# Side-chain swaps in a nanobody designed against a transketolase C-terminal domain

The target was a bacterial transketolase C-terminal domain-containing protein.

Target sequence: MTSTDRYQKEEPFKIGKAIKYREGSDITIISTGIMLDESLKAAGELEKQGVSAELLHIHTIKPIDKEAIIASAAKTKHVITVEEHSIIGGLGSAVAEVLSENQPAKLRRIGTNDRFGVSGKMDELLDLFELRAHRIISTANELLGHRVTS

Starting nanobody, numbered sequentially: DVQLVESGGGLVQAGGSLRLSCAASGFTSNLYIMYWGRQAPGKGREWVSGITNILGTTAYASSVKGRFTISRDNAKNTLYLQMNNLKPEDTALYYCVKLDFGNSPYFSEENMTDYWGQGTQVTVSS

Predicted starting complex, target first:
């Protein structure tokens, strides 16, 4: 797996700048907050499946790193945003605005804990079975038109 | 529609082994867990072991860890539970469940659908 050198190299945090944890050409995964670890796991599994996933981590939404988003989307044409909370008014909305005004790409937005009544049982299930990483993988395959077979 | 049919139960002496099967049909989801549960006479349902469809992530209840092994055969659409070193307290109706998370961008209980088999009886004599 040739993506590990960028995966293991971290740069200092810079306000308004995304951190590229993986270089990729088929799909862009943009994560924020605590979703970095699950996104790294998903990208690793996608690489095993033959899908080259770029991973950008964004810790600042205002201002957002428009240049990094535009450049990545121009290359991959397929973007997934991953955030812990609502996809409305957060990372996914900000990325959608950047893409719609600058660089058209297919977008899917994933949120994990937006709903009232999400129980501690649900959180335990998500952790125990790595379901957050699974959702990223399944969404990437759906977006790319890949089918789960046998 | 989703159907789950368990088999492989029976009577076995303590220390013995059984292999349960759950034949599944009607799967169309991209993300789900398959798991085994059990219910002893007069007791509540107990979760035993589960496995996910994409990464194959497994988990086990502490009471069976090290003795039971969950697996699946995707070509046959079949879930297995290998039960070794069986104890009388393992006596129960064993059932398989599919927990389908759908394609929503969120995880929530309202977006989950569960499907249940009828179960197969396991009886462990001392």

All structures and outcomes here were computed rather than measured, and remain unverified predictions.

(1) T52L+P105D was made on the starting design, the initial template. Binder Thr52 (CDR2) had packed against target Phe129 and His134, hydrogen-bonding to the latter. Binder Pro105 (CDR3) had rested on target Ile87 and shared a backbone hydrogen bond with Gly111. The predicted verdict was a severely impaired binder. No reliable pose emerged. Losing the threonine hydroxyl or the rigid proline ring could have been responsible.

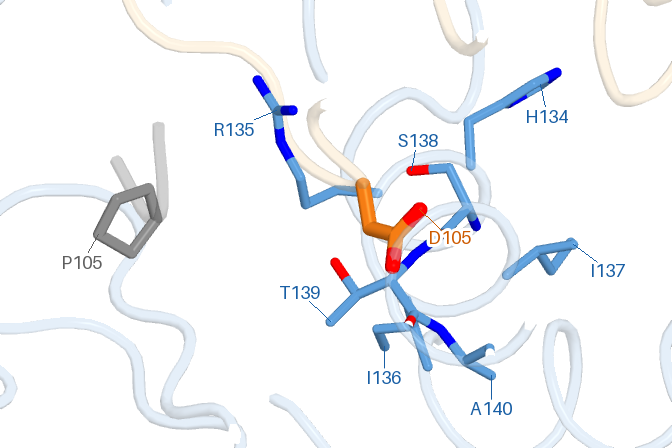
P105D overlaid on the template pose near target His134, Arg135 and Ser138, with the old side chain gray, the new one orange and target residues blue. Throughout, dashed lines are the polar contacts of just the one model drawn; some don't hold up in repeat predictions, and the text doesn't count them.

(2) S108R replaced a CDR3 serine that only grazed target Met122. The mutant was predicted to bind far less readily than the template, and the model could not place it with confidence. So slight an original contact did not explain the loss, although arginine's bulk or charge may have been poorly accommodated.

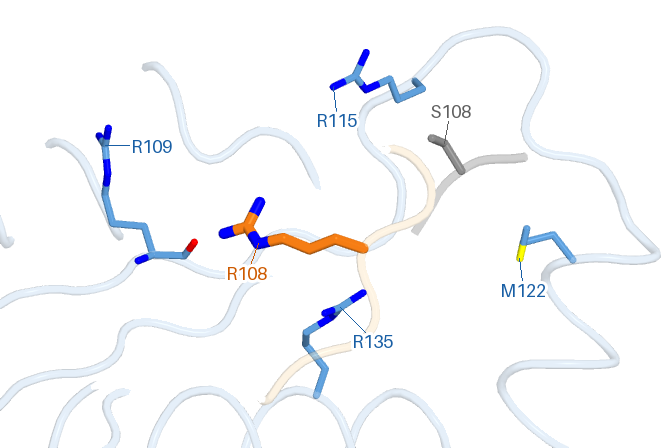
S108R overlaid on the template pose, with target Arg109, Arg115, Met122 and Arg135.

(3) T57Q+P105K again removed the proline facing target Ile87, along with CDR2 Thr57, which had packed on target Phe129 and Glu130 and hydrogen-bonded to the glutamate. Much weaker binding was expected than for the template. The binding mode was uncertain. Both swaps put long, flexible side chains where compact ones had fitted, and either might have disturbed its loop.

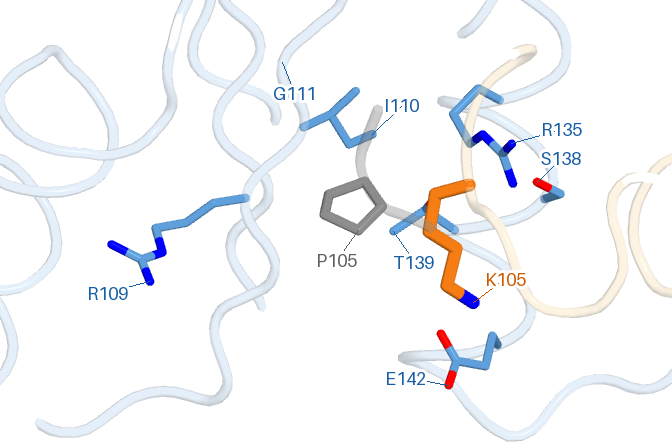
P105K overlaid on the template pose, with target Arg109, Gly111, Arg135 and Glu142.

(4) L99F+Y106R altered two CDR3 residues. Leu99 had brushed target Leu125, while Tyr106 had lain against target Ser86, Ile87, Gly111 and Asp114 and hydrogen-bonded to the Ile87 backbone. The modelled complex was far looser than the template's, with no dependable geometry. Arginine plausibly could not reproduce the flat ring's packing, but crowding by the new phenylalanine was not excluded.

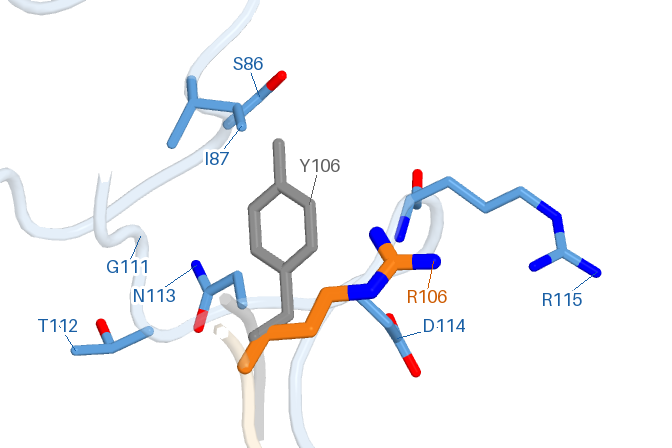
Y106R with target Ser86, Ile87, Gly111, Asp114 and Arg115.

(5) T57E+P105D put acids in place of the binder threonine bonded to target Glu130 and the proline resting on target Ile87. The pair was a major predicted downgrade and gave no settled pose. Binder Glu57 might have repelled target Glu130. However, the loss of Pro105, shared with mutants 1 and 3, offered an equally simple explanation.

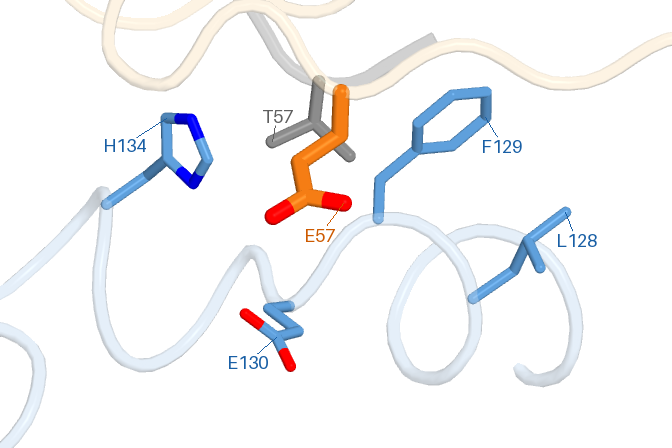
T57E with target Leu128, Phe129, Glu130 and His134.

(6) E109V replaced a CDR3 glutamate that had hydrogen-bonded to target Ser119. The swap was about neutral for predicted binding and was not carried forward. Valine lost that bond and only skimmed target Gly117 and Met122, while binder Phe107 gained a backbone hydrogen bond with target Thr112. Either the original bond contributed little or the new one compensated for it.

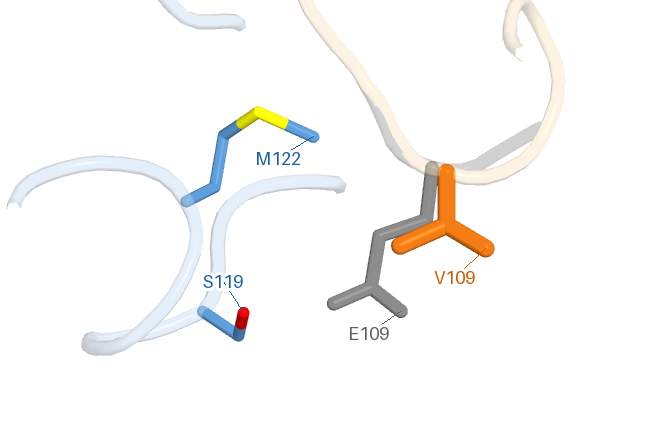
E109V with target Ser119 and Met122.

(7) I54P changed a CDR2 isoleucine that had packed against the target helix bearing His134, Ile137 and Ser138. The computed verdict was a greatly impaired binder, for which no trustworthy complex was obtained. Proline offers less nonpolar reach and restricts the backbone, so it probably both reduced packing and distorted the loop.

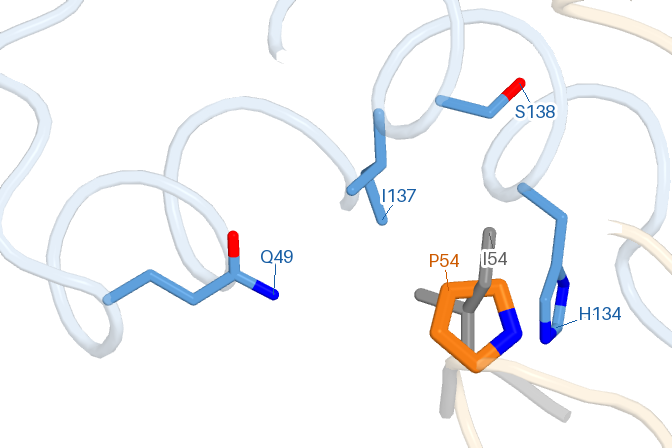
I54P overlaid on the template pose, with target Gln49, His134, Ile137 and Ser138.

(8) F107N removed a CDR3 phenyl ring that had sat against target Leu126, Leu131 and Arg135. The mutant was predicted to bind less readily than the template, and its position on the target was unresolved. A small polar amide was presumably a poor match for two leucines and the aliphatic stem of an arginine.

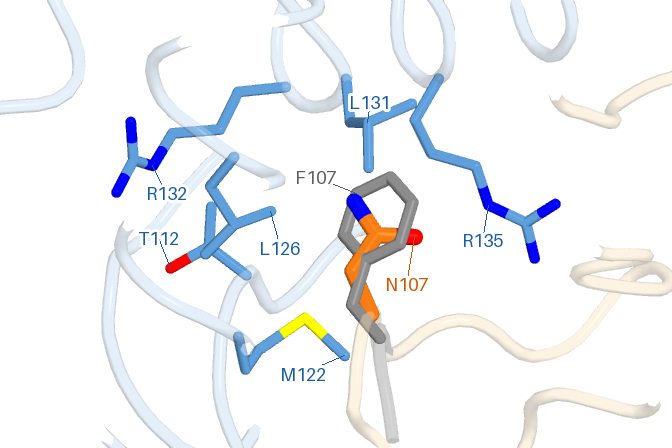
F107N with target Met122, Leu126, Leu131 and Arg135.

(9) F101Q+Y106H exchanged two CDR3 aromatics. Phe101 had packed on target Leu125 and Leu131, with a backbone hydrogen bond to Arg135, and Tyr106 had covered the target loops around Ile87 and Gly111. Binding was expected to fall well below the template's. No convincing pose was found. Both replacements were smaller and more polar, suggesting lost packing, though their effects could not be separated.

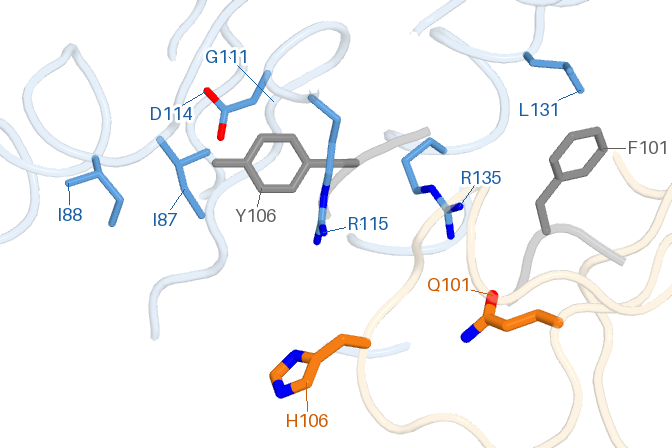
F101Q+Y106H overlaid on the template pose, with target Ile87, Gly111, Asp114, Leu131 and Arg135.

(10) T52K changed only the CDR2 threonine that touched target Phe129 and hydrogen-bonded to His134. The predicted complex was much looser than the template's and could not be reliably modelled. Together with mutant 1, this suggested a snug site suited to a short hydroxyl-bearing side chain, with little room for lysine or, possibly, leucine.

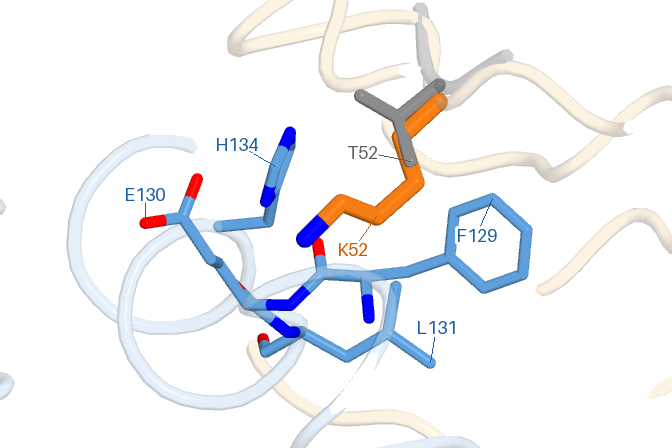
T52K overlaid on the template pose, with target Phe129, Glu130, Leu131 and His134.

(11) L31Y replaced the CDR1 leucine that had leaned on target His134 and Arg135. It amounted to a steep downgrade in modelled binding, and the pose became uncertain. The longer, rigid tyrosine may have been too large for the space against this target helix.

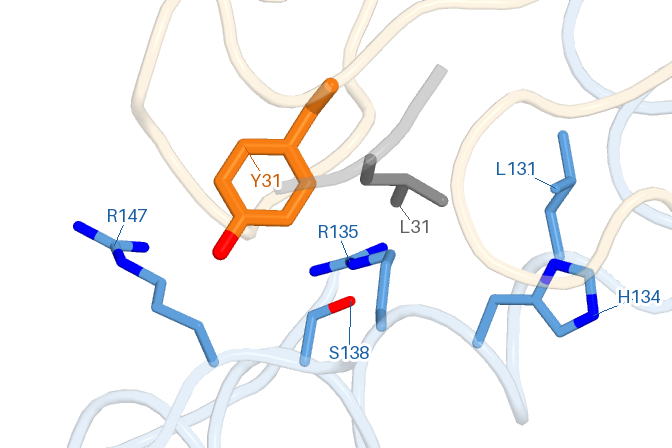
L31Y with target Leu131, His134, Arg135, Ser138 and Arg147.

(12) T58V+F107Y altered CDR2 Thr58, in marginal contact with target Phe129, and CDR3 Phe107, which had packed on target Leu126, Leu131 and Arg135. The pair badly hurt predicted binding and left no credible pose. As with Asn107, a polar group beside the target leucines may have been unfavorable, but Val58 could also have contributed.

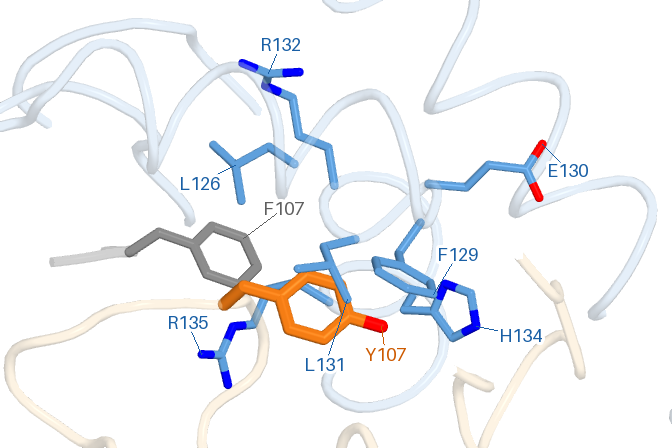
F107Y overlaid on the template pose, with target Leu126, Phe129, Leu131 and Arg135.

(13) G102P replaced a CDR3 glycine whose backbone had hydrogen-bonded to target Arg135. The predicted verdict was an improved binder, and this mutant became the template. Pro102 kept the same bond and added no contact, so the contacts did not explain the gain. The proline may instead have stiffened the loop in a shape already suited to the target.

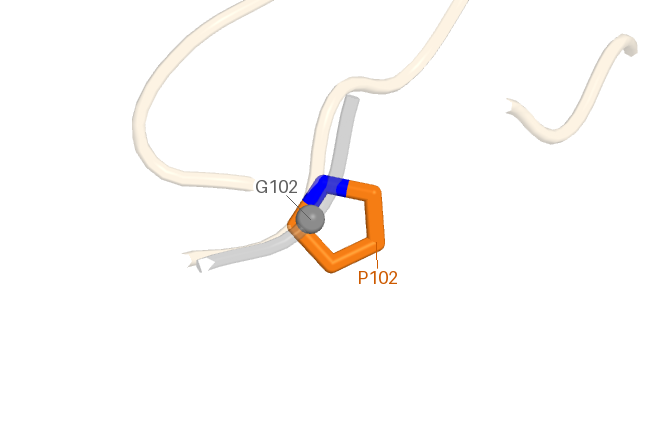
G102P, with no target residue close enough to be drawn.

(14) L99E, made on the Pro102 template, changed a CDR3 leucine with no persistent target contact. The mutant was predicted to bind far less readily and could not be positioned with any certainty. Lost contacts could not account for this. Leu99 may have supported the binder's own loop, a role that a charged glutamate, and perhaps the bulkier phenylalanine of mutant 4, would fill poorly.

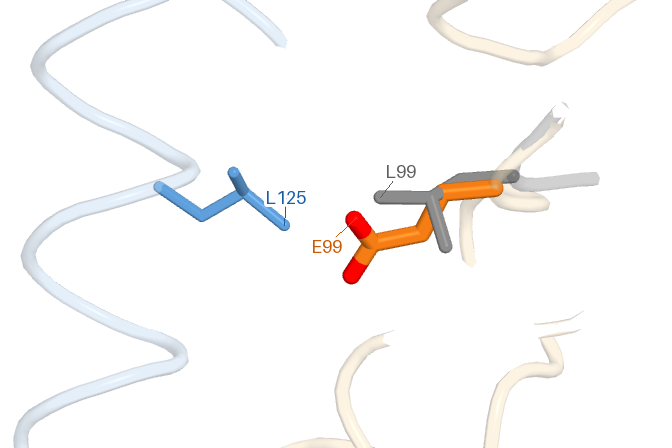
L99E overlaid on the template pose, with target Leu125.

(15) L55M+N103S changed one residue each in CDR2 and CDR3. Leu55 had packed on target Lys41, Glu45, His134 and Ile137, with a backbone hydrogen bond to His134, while Asn103 had only lightly met target Ser138 and Glu142. Stronger binding was expected than for the template, and both swaps were carried forward. Met55 traded the Lys41 contact for one with target Glu130 and kept the rest. Ser103 hydrogen-bonded to target Glu142, as did the unchanged binder Asn30. These new bonds or methionine's flexibility may have helped, but neither swap was tested alone.

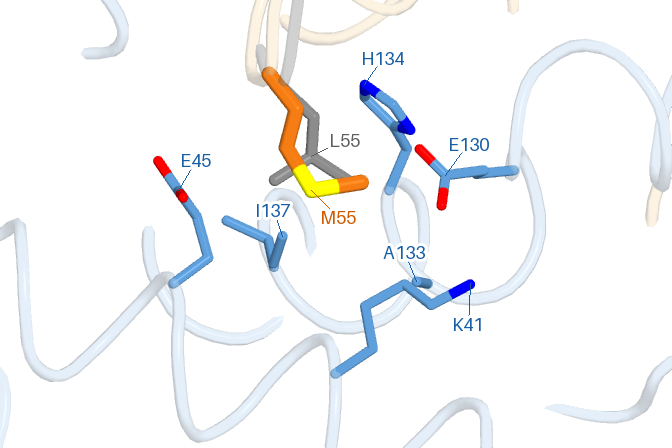
L55M with target Lys41, Glu45, Glu130, His134 and Ile137.

(16) G50P+P105L replaced binder Gly50 (CDR2), which had just reached target Phe129, and Pro105, which had packed on target Ile87 and paired with the Gly111 backbone. The predicted complex was far looser than the template's, with no well-defined pose. Proline may have strained the strand at position 50. Alternatively, even a nonpolar leucine may have been unable to hold the loop shape set by Pro105.

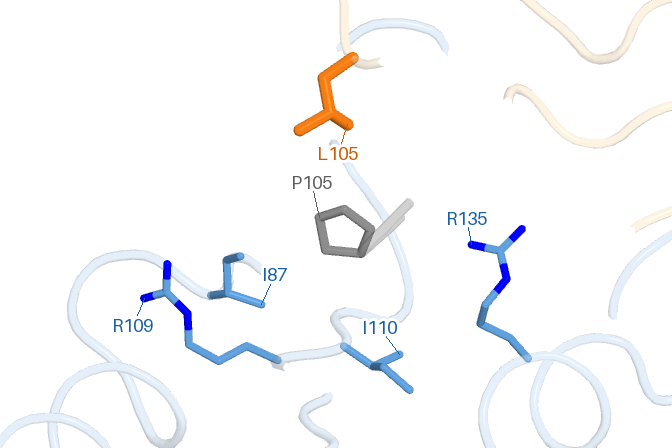
P105L overlaid on the template pose, with target Ile87, Arg109, Ile110 and Arg135.

The best design was mutant 15, carrying L55M+G102P+N103S. It was predicted to bind far better than the starting nanobody, although its interface was modelled with only moderate confidence.

Final sequence: DVQLVESGGGLVQAGGSLRLSCAASGFTSNLYIMYWGRQAPGKGREWVSGITNIMGTTAYASSVKGRFTISRDNAKNTLYLQMNNLKPEDTALYYCVKLDFPSSPYFSEENMTDYWGQGTQVTVSS

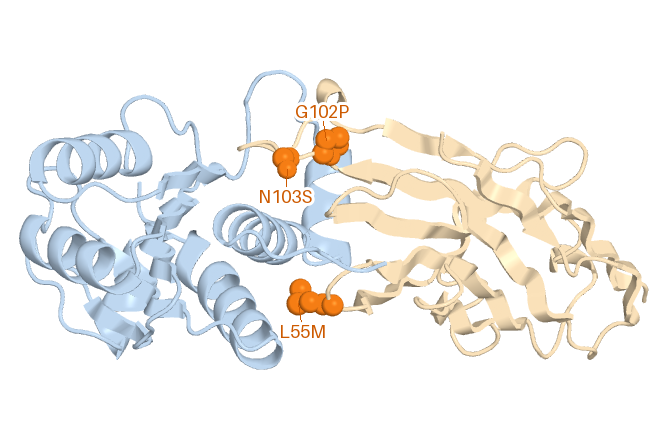
The final complex, with the target pale blue, the binder pale orange and the side chains that differ from the start as orange spheres.

Overall, the predictions favored nonpolar cover for target Leu125, Leu126, Phe129 and Leu131, supplied by binder Ile33, Trp47, Phe101 and Phe107. Along the target helix from His134 to Ser138, they favored aliphatic side chains at binder positions 31 and 54, with methionine or leucine at 55. Short hydroxyl-bearing residues suited the nearby polar groups, with binder Thr52, Thr57 and Ser103 bonding to target His134, Glu130 and Glu142, respectively. In CDR3, the preferred arrangement had proline at 102, backbone hydrogen bonds to target Arg135, and Pro105 and Tyr106 against target Ile87 and Gly111. Support for Thr57, Phe101, Ser103, Pro105 and Tyr106 came only from contacts and paired swaps.

Binder position 109 tolerated valine, but the predictions disfavored bulk at 31 and 52, proline at 54, polarity at 107, glutamate at 99 and arginine at 108. The last two had little or no target contact, so a position's light involvement in the interface was no assurance that it could be changed freely.